A nanobody against a DUF6455 domain-containing protein

The binder covers a mostly helical surface of its target, a DUF6455 domain-containing protein from Rhodobacterales, and much of that surface lies near the target's C-terminus. Every structure and every effect on binding reported here comes from computation, not from experiment.

Target sequence: MTHMTLPRPGEACLMHGMAERIGADVERAALQGEISDGERADMVARCAQCTCHDACILWMLEHQGPQEAPPAYCLNTQELLYLRAVQRDLRAE

Starting nanobody: QVQLQESGGGLVQAGGSLRLSCTYSGQTSSYLRVGWFRQAPGKERETVATIYLRGGRTQYADAVKGRFTISRDNAKDTVYLEMNSLKPEDTAVYYCASEYVTTSEDEYDNWGQGTQVTVSS

Structure prediction before any mutation:
Amino acid sequence: MTHMTLPRPGEACLMHGMAERIGADVERAALQGEISDGERADMVARCAQCTCHDACILWMLEHQGPQEAPPAYCLNTQELLYLRAVQRDLRAE
Amino acid sequence: QVQLQESGGGLVQAGGSLRLSCTYSGQTSSYLRVGWFRQAPGKERETVATIYLRGGRTQYADAVKGRFTISRDNAKDTVYLEMNSLKPEDTAVYYCASEYVTTSEDEYDNWGQGTQVTVSS
């Protein structure tokens, strides 16, 4: 059988992949002052502390288009939904 | 649930200024969006201004831009509406309301009791 090595997740890569599925743009939010650099770093740290990386990766492979919410275990759920709401308002202006 | 209480309403002459306060309590969160709304007799309630408590981003109705300023003081759990250059058409009951932006959209689900603002000629 082929030897398969799953890519090791970077905490920022998982965070940005989840943000994309939710419709939030964390980098843009930071540039626009909607979150601080410290708050952005906290989101990455939550992914580093997360114990569900394999489930997160699988979920993102199974959900390619926009999603209403992250999976229940995601430690960044509230922050991502908040950023999406703010960014939707900014686009509607 | 979030409880909201308005204060600062009253009678003021046209061209005058007034500051409304909205104090919020209960199950509060930095993920709240707070808004000021107004309703004149016989008219539909309308949005005046809103603010996201976390980032402070504001939105204003066209009728009040340049005259009204919404702000927050998170240390005091209070949102303000500073009203300048008041006109008789600003006469209404002003309501403070909140929503969690991370749940149902377009639904302010907690409302204050309202405070009367009357602008005389």
């Amino acid at each position: 059988m082929t030897h398969m090595t799953l890519p090791r997740p970077g905490e920022a890569c998982l965070m940005h992949g989840m943000a994309e599925r939710i419709g939030a743009d964390v980098e843009r939010a930071a540039l626009q002052g909607e979150i601080s650099d410290g708050e952005r770093a906290d989101m990455v740290a939550r992914c580093a502390q997360c114990t569900c990386h394999d489930a997160c990766i699988l979920w993102m492979l199974e959900h390619q288009g926009p999603q209403e919410a992250p999976p229940a275990y995601c430690l960044n759920t509230q922050e991502l939904l908040y950023l999406r709401a703010v960014q939707r308002d900014l686009r509607a202006e | 649930q979030v409880q909201l209480q308005e204060s600062g309403g009253g009678l003021v002459q046209a061209g005058g200024s007034l500051r409304l306060s909205c104090t919020y309590s209960g199950q509060t969160s930095s993920y709240l969006r707070v808004g000021w709304f107004r309703q004149a007799p016989g008219k539909e309630r309308e949005t005046v201004a809103t603010i996201y408590l976390r980032g402070g981003r504001t939105q204003y109705a066209d009728a009040v831009k340049g005259r009204f300023t919404i702000s927050r003081d998170n240390a005091k759990d209070t949102v303000y509406l500073e009203m300048n250059s008041l006109k008789p058409e600003d006469t209404a009951v002003y309501y403070c309301a909140s929503e969690y932006v991370t749940t149902s959209e377009d639904e302010y689900d907690n409302w204050g009791q309202g405070t009367q603002v009357t602008v005389s000629s």

Numbering runs sequentially along each chain and follows no antibody scheme. All mutations are in the binder, and each variant is made from the running best, initially the starting nanobody.

Here histidine in place of Gln59, in CDR2, is examined. Predicted binding is essentially unaffected. The glutamine rests against target Asp89, whereas histidine hydrogen-bonds to target Glu93, apparently an even trade. Gln59 stays.

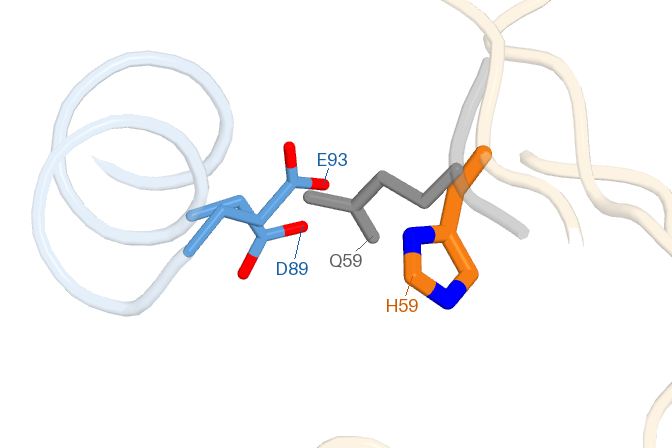
Histidine in place of Gln59 near target Asp89 and Glu93, with the old side chain gray, the new one orange and target residues blue. Here and below, any dashes link polar atoms that lie close in one sampled model; the text goes by what most predictions agree on, which may be fewer bonds.

With arginine in place of Gly55, in CDR2, predicted affinity rises. Glycine offers only a backbone hydrogen bond to target Tyr82. Arginine lies against that ring, forms salt bridges with target Glu39 and Glu79, and hydrogen-bonds to the backbone of target Glu34. Bringing a positive charge to two carboxylates seems to outweigh losses elsewhere, including the bridge from binder Arg54 to target Glu39. This becomes the running best.

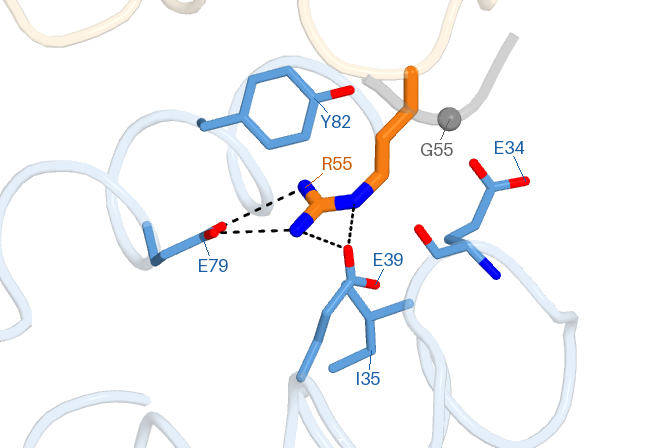
Arginine in place of Gly55, with target Glu34, Glu39, Glu79 and Tyr82.

The variant with isoleucine in place of Tyr31, in CDR1, and lysine in place of Arg57, in CDR2, comes out far behind in computed affinity. Tyr31 contacts target Gln78, Glu79 and Tyr82, while Arg57 pairs with target Glu34. The variant cannot be placed reliably on the target, and neither mutation can be singled out. Both are dropped.

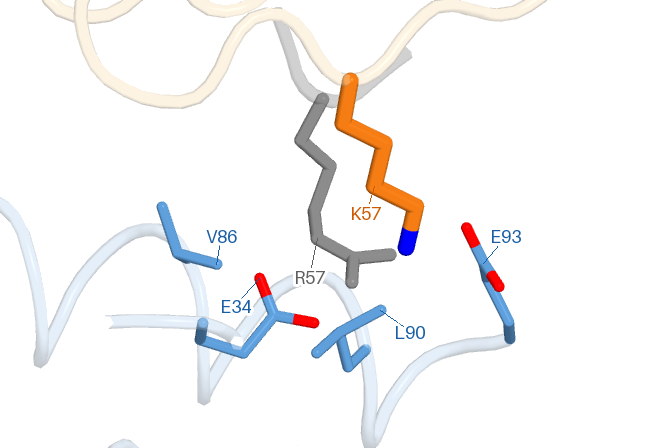
Lysine in place of Arg57, with target Glu34 and Leu90.

Histidine in place of Gln59 is tried again, now alongside binder Arg55, and modelled binding is preserved. Glutamine here touches target Asp89 and hydrogen-bonds to target Glu93, while histidine simply leans on the latter. These contacts appear to matter little, and the running best is unchanged.

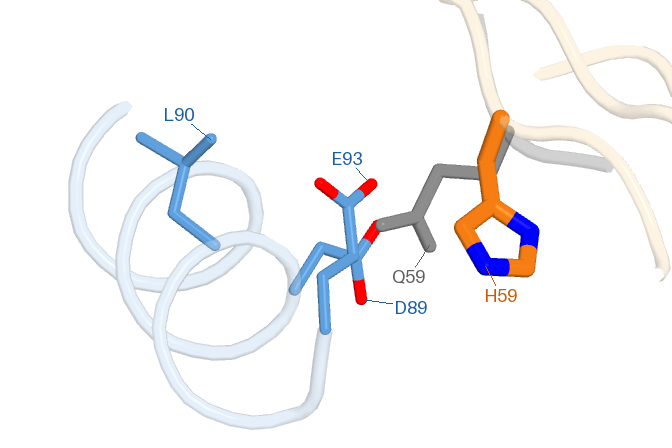
Histidine in place of Gln59, with target Asp89, Leu90 and Glu93.

Taken together, phenylalanine in place of Tyr52 and leucine in place of Arg55, both in CDR2, are predicted to disfavor binding. Phenylalanine lacks the hydroxyl for hydrogen bonds to target Asp89 and the backbone of target Ala85. Leucine still meets target Tyr82 but cannot form salt bridges. Either loss could be responsible, and neither mutation is kept.

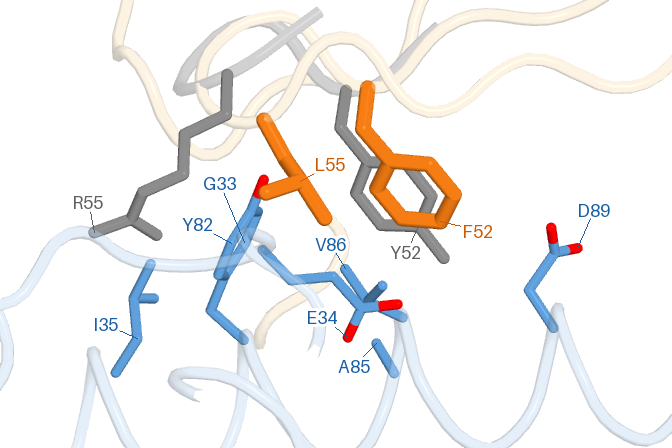
Leucine in place of Arg55 and phenylalanine in place of Tyr52, with target Glu34, Tyr82, Ala85 and Asp89.

With glutamate in place of Arg55, the binder is expected to bind far worse. No dependable complex emerges. A negative charge would face target Glu39 and Glu79, plausibly turning attraction into repulsion. Arg55 stays.

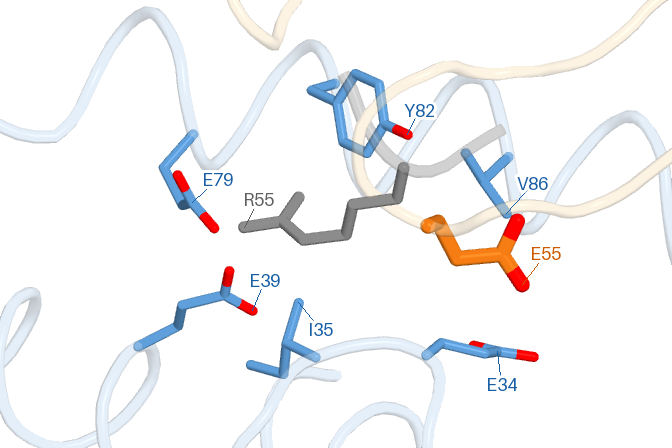
Glutamate in place of Arg55, with target Glu39, Glu79 and Tyr82.

Here methionine in place of Arg54, in CDR2, is examined. Predicted binding is diminished. Methionine preserves the packing against target Tyr82 but loses the salt bridge to target Glu79, suggesting that a long side chain needs the charge as well. Arg54 stays.

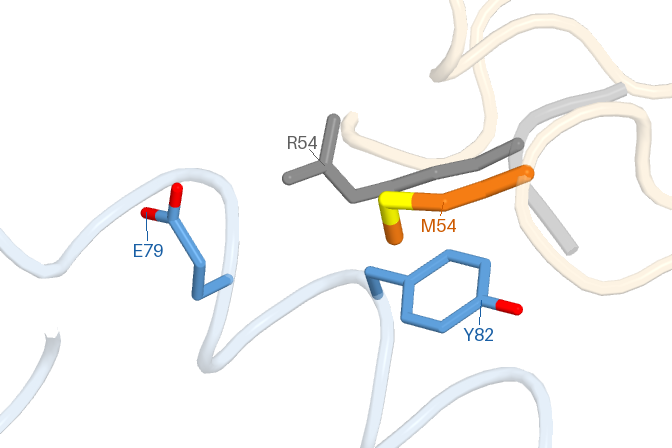
Methionine in place of Arg54, with target Glu79 and Tyr82.

For the variant with alanine in place of Tyr52 and aspartate in place of Arg54, computed affinity falls steeply. Its position on the target is too uncertain to assign contacts. Alanine removes a ring lying along target Tyr82, Ala85, Val86 and Asp89, and aspartate may repel target Glu79. The pair is discarded.

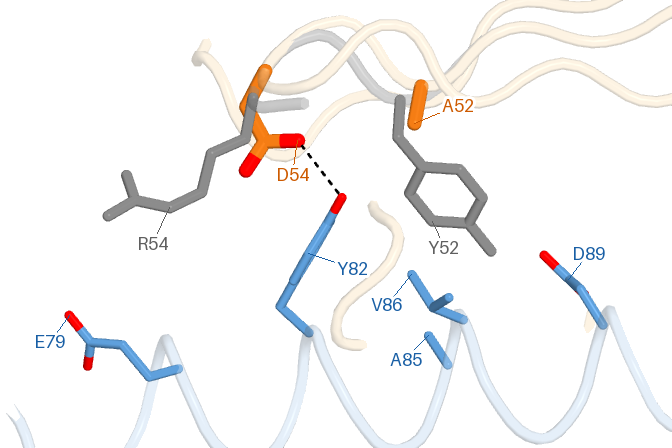
Alanine in place of Tyr52 and aspartate in place of Arg54, with target Glu79, Tyr82 and Asp89.

Tyrosine in place of Val101, in CDR3, comes out ahead in predicted affinity. Valine reaches only target Tyr82, while tyrosine also covers target Leu81 and Ala85. Burying more of this nonpolar helix face may offset binder Tyr31 losing contact with target Glu79 and Tyr82. Tyr101 joins the running best.

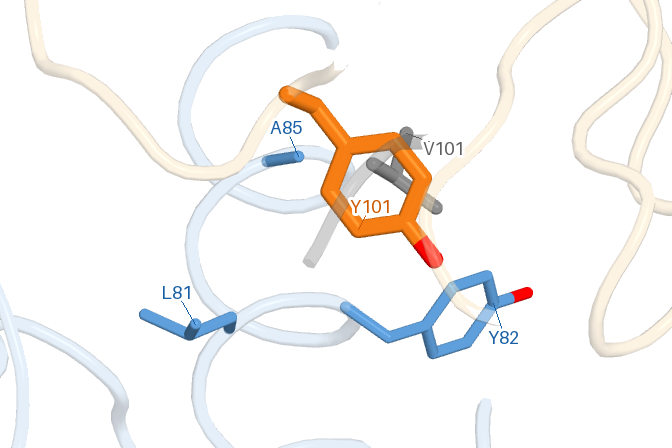
Tyrosine in place of Val101, with target Leu81, Tyr82 and Ala85.

The next variant has glycine in place of Ser30 and lysine in place of Arg33, both in CDR1, plus threonine in place of Arg54; modelled binding is diminished. Lysine maintains the salt bridge to target Asp89, but glycine gives up a hydrogen bond to target Gln78, and threonine holds none of the arginine's contacts. Binder Arg55 also loses its bridge to target Glu39. The cost cannot be apportioned, and all three are dropped.

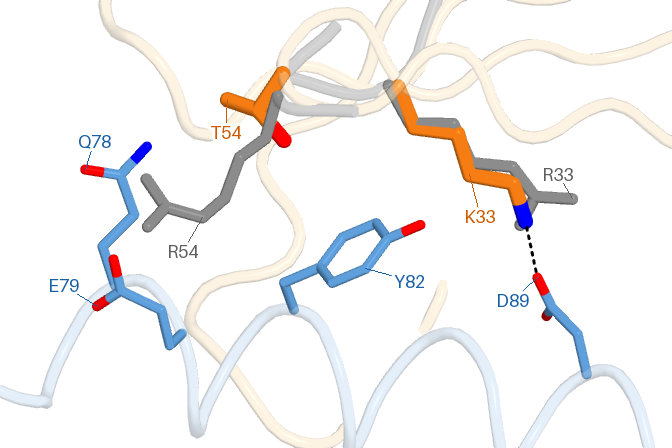
Threonine in place of Arg54 and lysine in place of Arg33, with target Gln78, Glu79, Tyr82 and Asp89.

Taken on its own, phenylalanine in place of Tyr101 is predicted to disfavor binding. Both rings cover target Leu81, Tyr82 and Ala85, so local contacts do not explain the result. The binder shifts, however, and its Arg54 loses the bridge to target Glu79, which may contribute. Tyr101 stays.

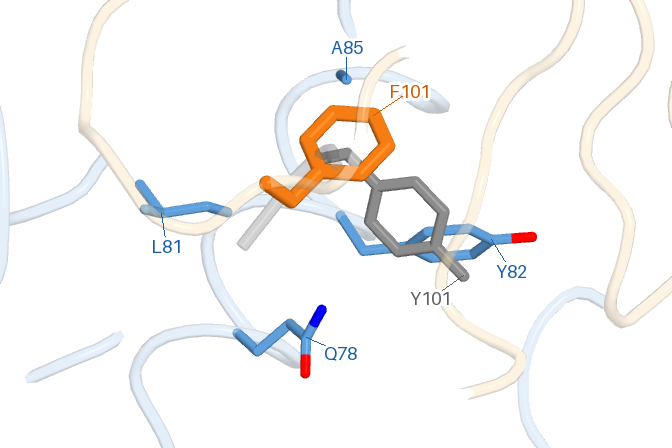
Phenylalanine in place of Tyr101 near target Leu81, Tyr82 and Ala85, with the old binder laid onto the new pose.

With phenylalanine in place of Tyr31, leucine in place of Arg54 and tryptophan in place of Tyr101, the binder is expected to bind far worse. Position 31 lets go of target Gln78 and Leu81, and tryptophan touches those two while leaving target Tyr82 and Ala85. Leucine reaches target Glu79 without a complementary charge. These losses may add up, and the variant is discarded.

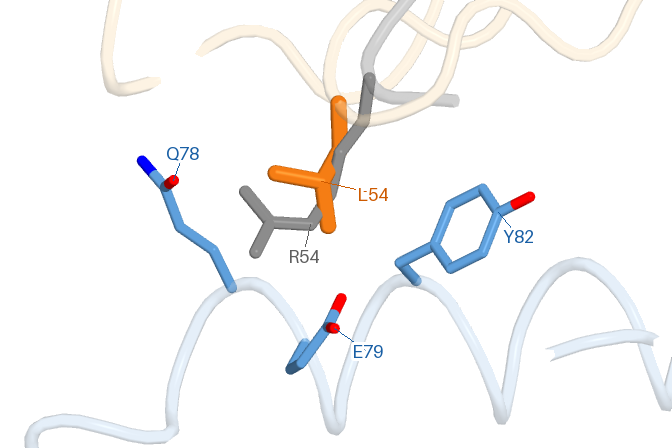
Leucine in place of Arg54, with target Gln78, Glu79 and Tyr82.

Here aspartate in place of Arg54 is examined alone. Predicted binding is greatly diminished. The position's contacts with target Gln78, Glu79 and Tyr82 disappear, as does the bridge from binder Arg55 to target Glu39. A short acid seems poorly suited to this acidic patch, and Arg54 stays.

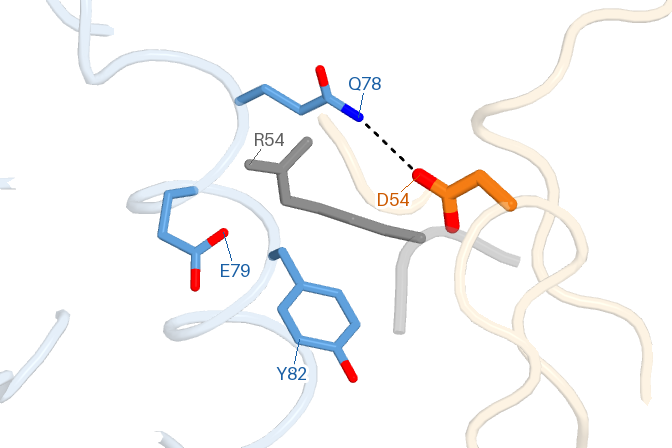
Aspartate in place of Arg54, with target Gln78, Glu79 and Tyr82.

With arginine in place of Tyr101, computed affinity falls sharply. Arginine gains a salt bridge to target Asp89 and still touches target Ala85, but leaves target Leu81 and Tyr82. Since binder Arg33 already pairs with that aspartate in the running best, another charge may add little. The mutation is dropped.

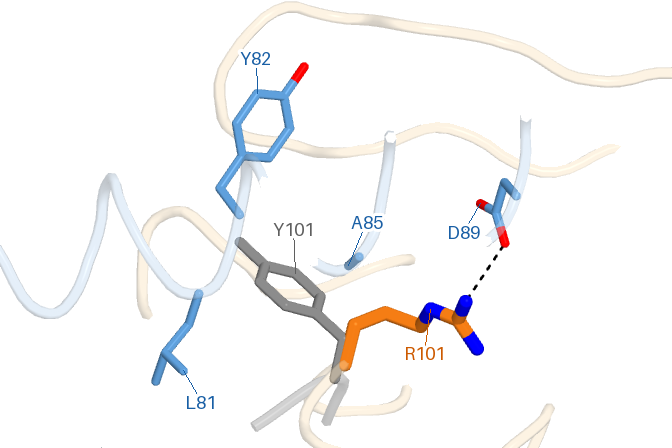
Arginine in place of Tyr101, with target Leu81, Tyr82, Ala85 and Asp89.

The variant with asparagine in place of Ser30 and, in CDR3, proline in place of Glu105 comes out ahead in predicted affinity. Asparagine only grazes target Gln78, to which serine hydrogen-bonds. Proline settles against target Arg88, whereas glutamate has no lasting contact. The new packing or a stiffer loop could explain the gain, but neither mutation is tested alone. Both are carried forward.

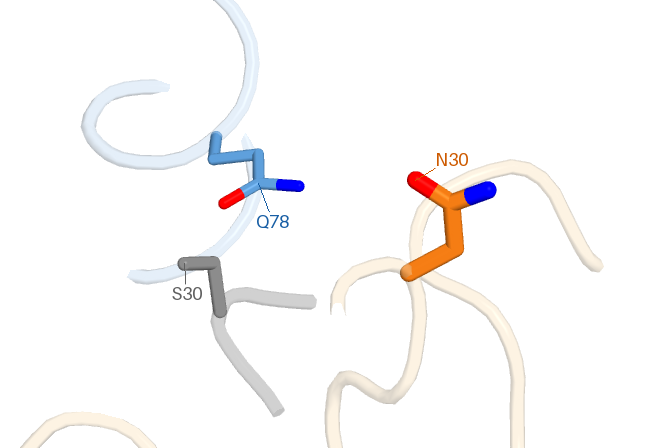
Asparagine in place of Ser30 near target Gln78, with the old binder laid onto the new pose.

Another variant has glycine in place of Ser29, in CDR1, with valine in place of both Tyr101 and Thr103, in CDR3; modelled binding is much diminished. Position 29 loses a backbone hydrogen bond to target Gln78, position 101 exchanges target Gln78 and Leu81 for Ala85, and position 103 makes no stable contact either way. The binder also shifts, which further obscures the cause. None is kept.

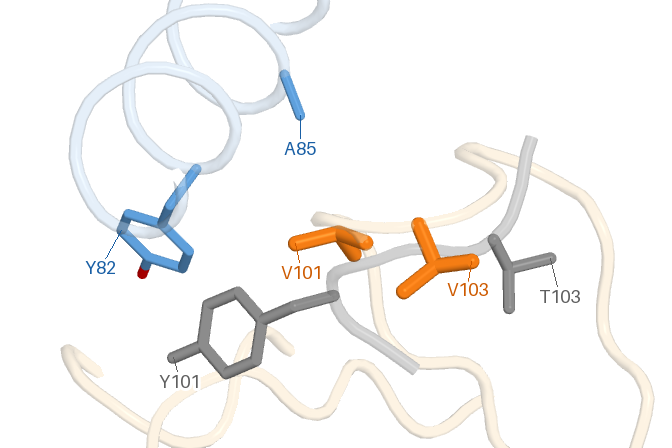
Valine in place of Tyr101 and Thr103, with target Tyr82 and Ala85 and the old binder laid onto the new pose.

Taken together, isoleucine in place of Tyr31, leucine in place of Tyr52 and glycine in place of Tyr101 are predicted to favor binding. Position 31 has no stable contact before or after. Leucine stays against target Tyr82 and Ala85 but forgoes the hydrogen bond to target Asp89. Glycine trades the ring's packing for a backbone hydrogen bond to target Arg84, while binder Asn30 gains a hydrogen bond to target Gln78 and binder Thr102 meets target Ala69. Smaller side chains may let the loops settle differently, though no single mutation can be credited. All three join the running best.

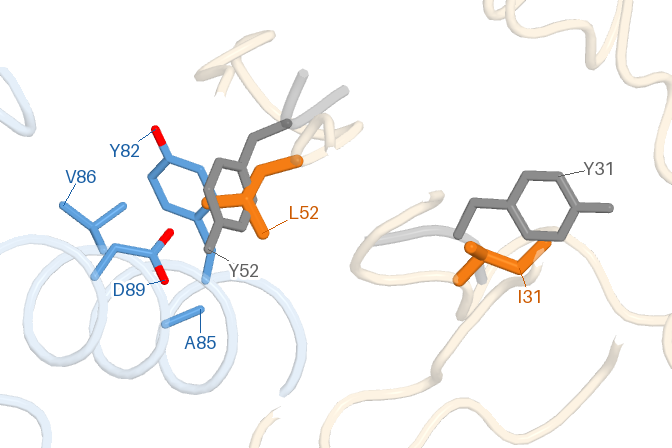
Leucine in place of Tyr52 and isoleucine in place of Tyr31, with target Tyr82, Ala85, Val86 and Asp89.

With isoleucine in place of Arg33 and methionine in place of Pro105, the binder is expected to bind far worse. No trustworthy binding arrangement is found. Isoleucine cannot form the salt bridge to target Asp89, and methionine replaces the rigid ring beside target Arg88. Either could matter, and both are dropped.

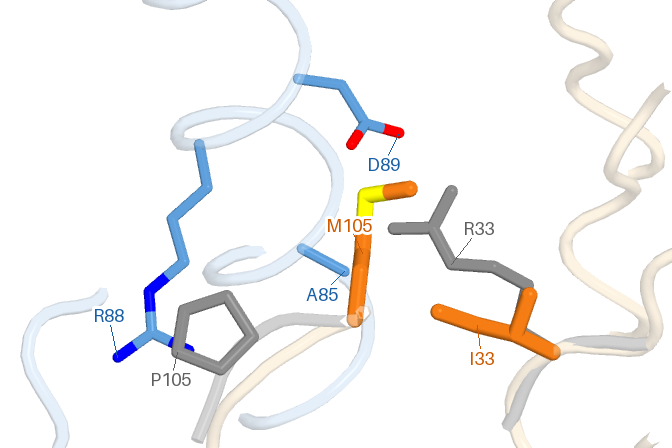
Methionine in place of Pro105 and isoleucine in place of Arg33 near target Arg88 and Asp89, with the variant laid onto the earlier pose.

Here glycine in place of Arg55 is examined. Predicted binding is greatly diminished. The bridges to target Glu39 and Glu79 vanish, and glycine scarcely reaches target Tyr82. The arginine appears to remain important after the changes around it, and it stays.

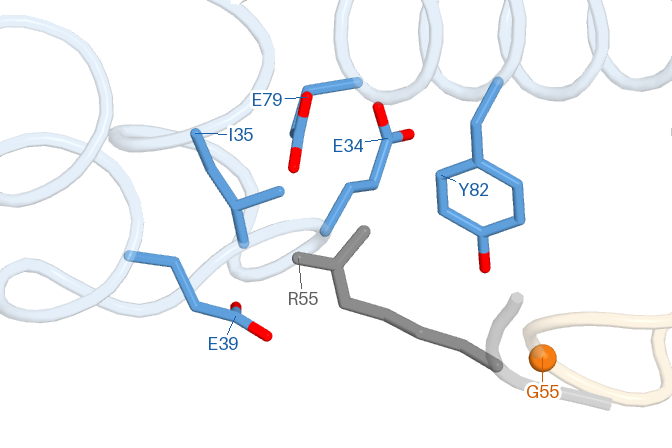
Glycine in place of Arg55, with target Glu39, Glu79 and Tyr82.

The best design overall differs from the start by binder Asn30, Ile31, Leu52, Arg55, Gly101 and Pro105. It is predicted to bind far better than the starting nanobody, and its interface is modelled with confidence.

Final sequence: QVQLQESGGGLVQAGGSLRLSCTYSGQTSNILRVGWFRQAPGKERETVATILLRRGRTQYADAVKGRFTISRDNAKDTVYLEMNSLKPEDTAVYYCASEYGTTSPDEYDNWGQGTQVTVSS

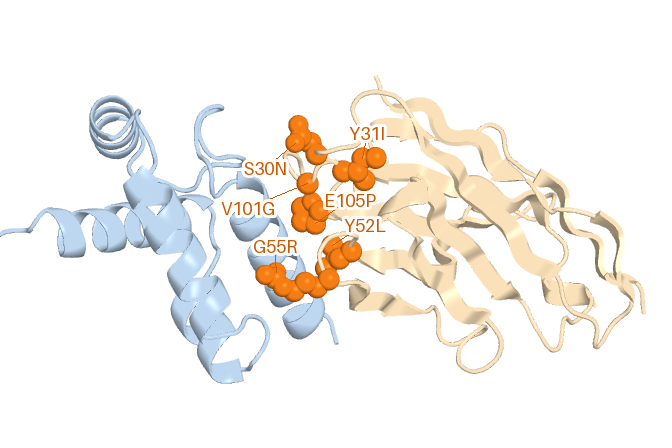
The whole final complex, with the target pale blue, the binder pale orange and side chains that differ from the start as orange spheres.

The predictions most clearly favor arginine at binder positions 54 and 55, where long, positive side chains lie against target Tyr82 and between them reach target Glu39 and Glu79. Arg54 is preferred even with the like charge of target Arg46 nearby. Binder Arg33 and Arg57 add bridges to target Asp89 and Glu34, respectively, although they are changed only in combinations. Around these charges, the favored design sets leucines at positions 32 and 52 against the helix bearing target Tyr82, a polar residue at 30 by target Gln78, and proline at 105 against target Arg88.

Binder position 101 depends on context: tyrosine outperforms valine, phenylalanine and arginine in single comparisons, yet glycine is favored together with binder Ile31 and Leu52. Above all, the predictions advise against acidic or neutral replacements at 54 and 55, and against assuming that any added salt bridge helps, since arginine at 101 makes one and fares far worse.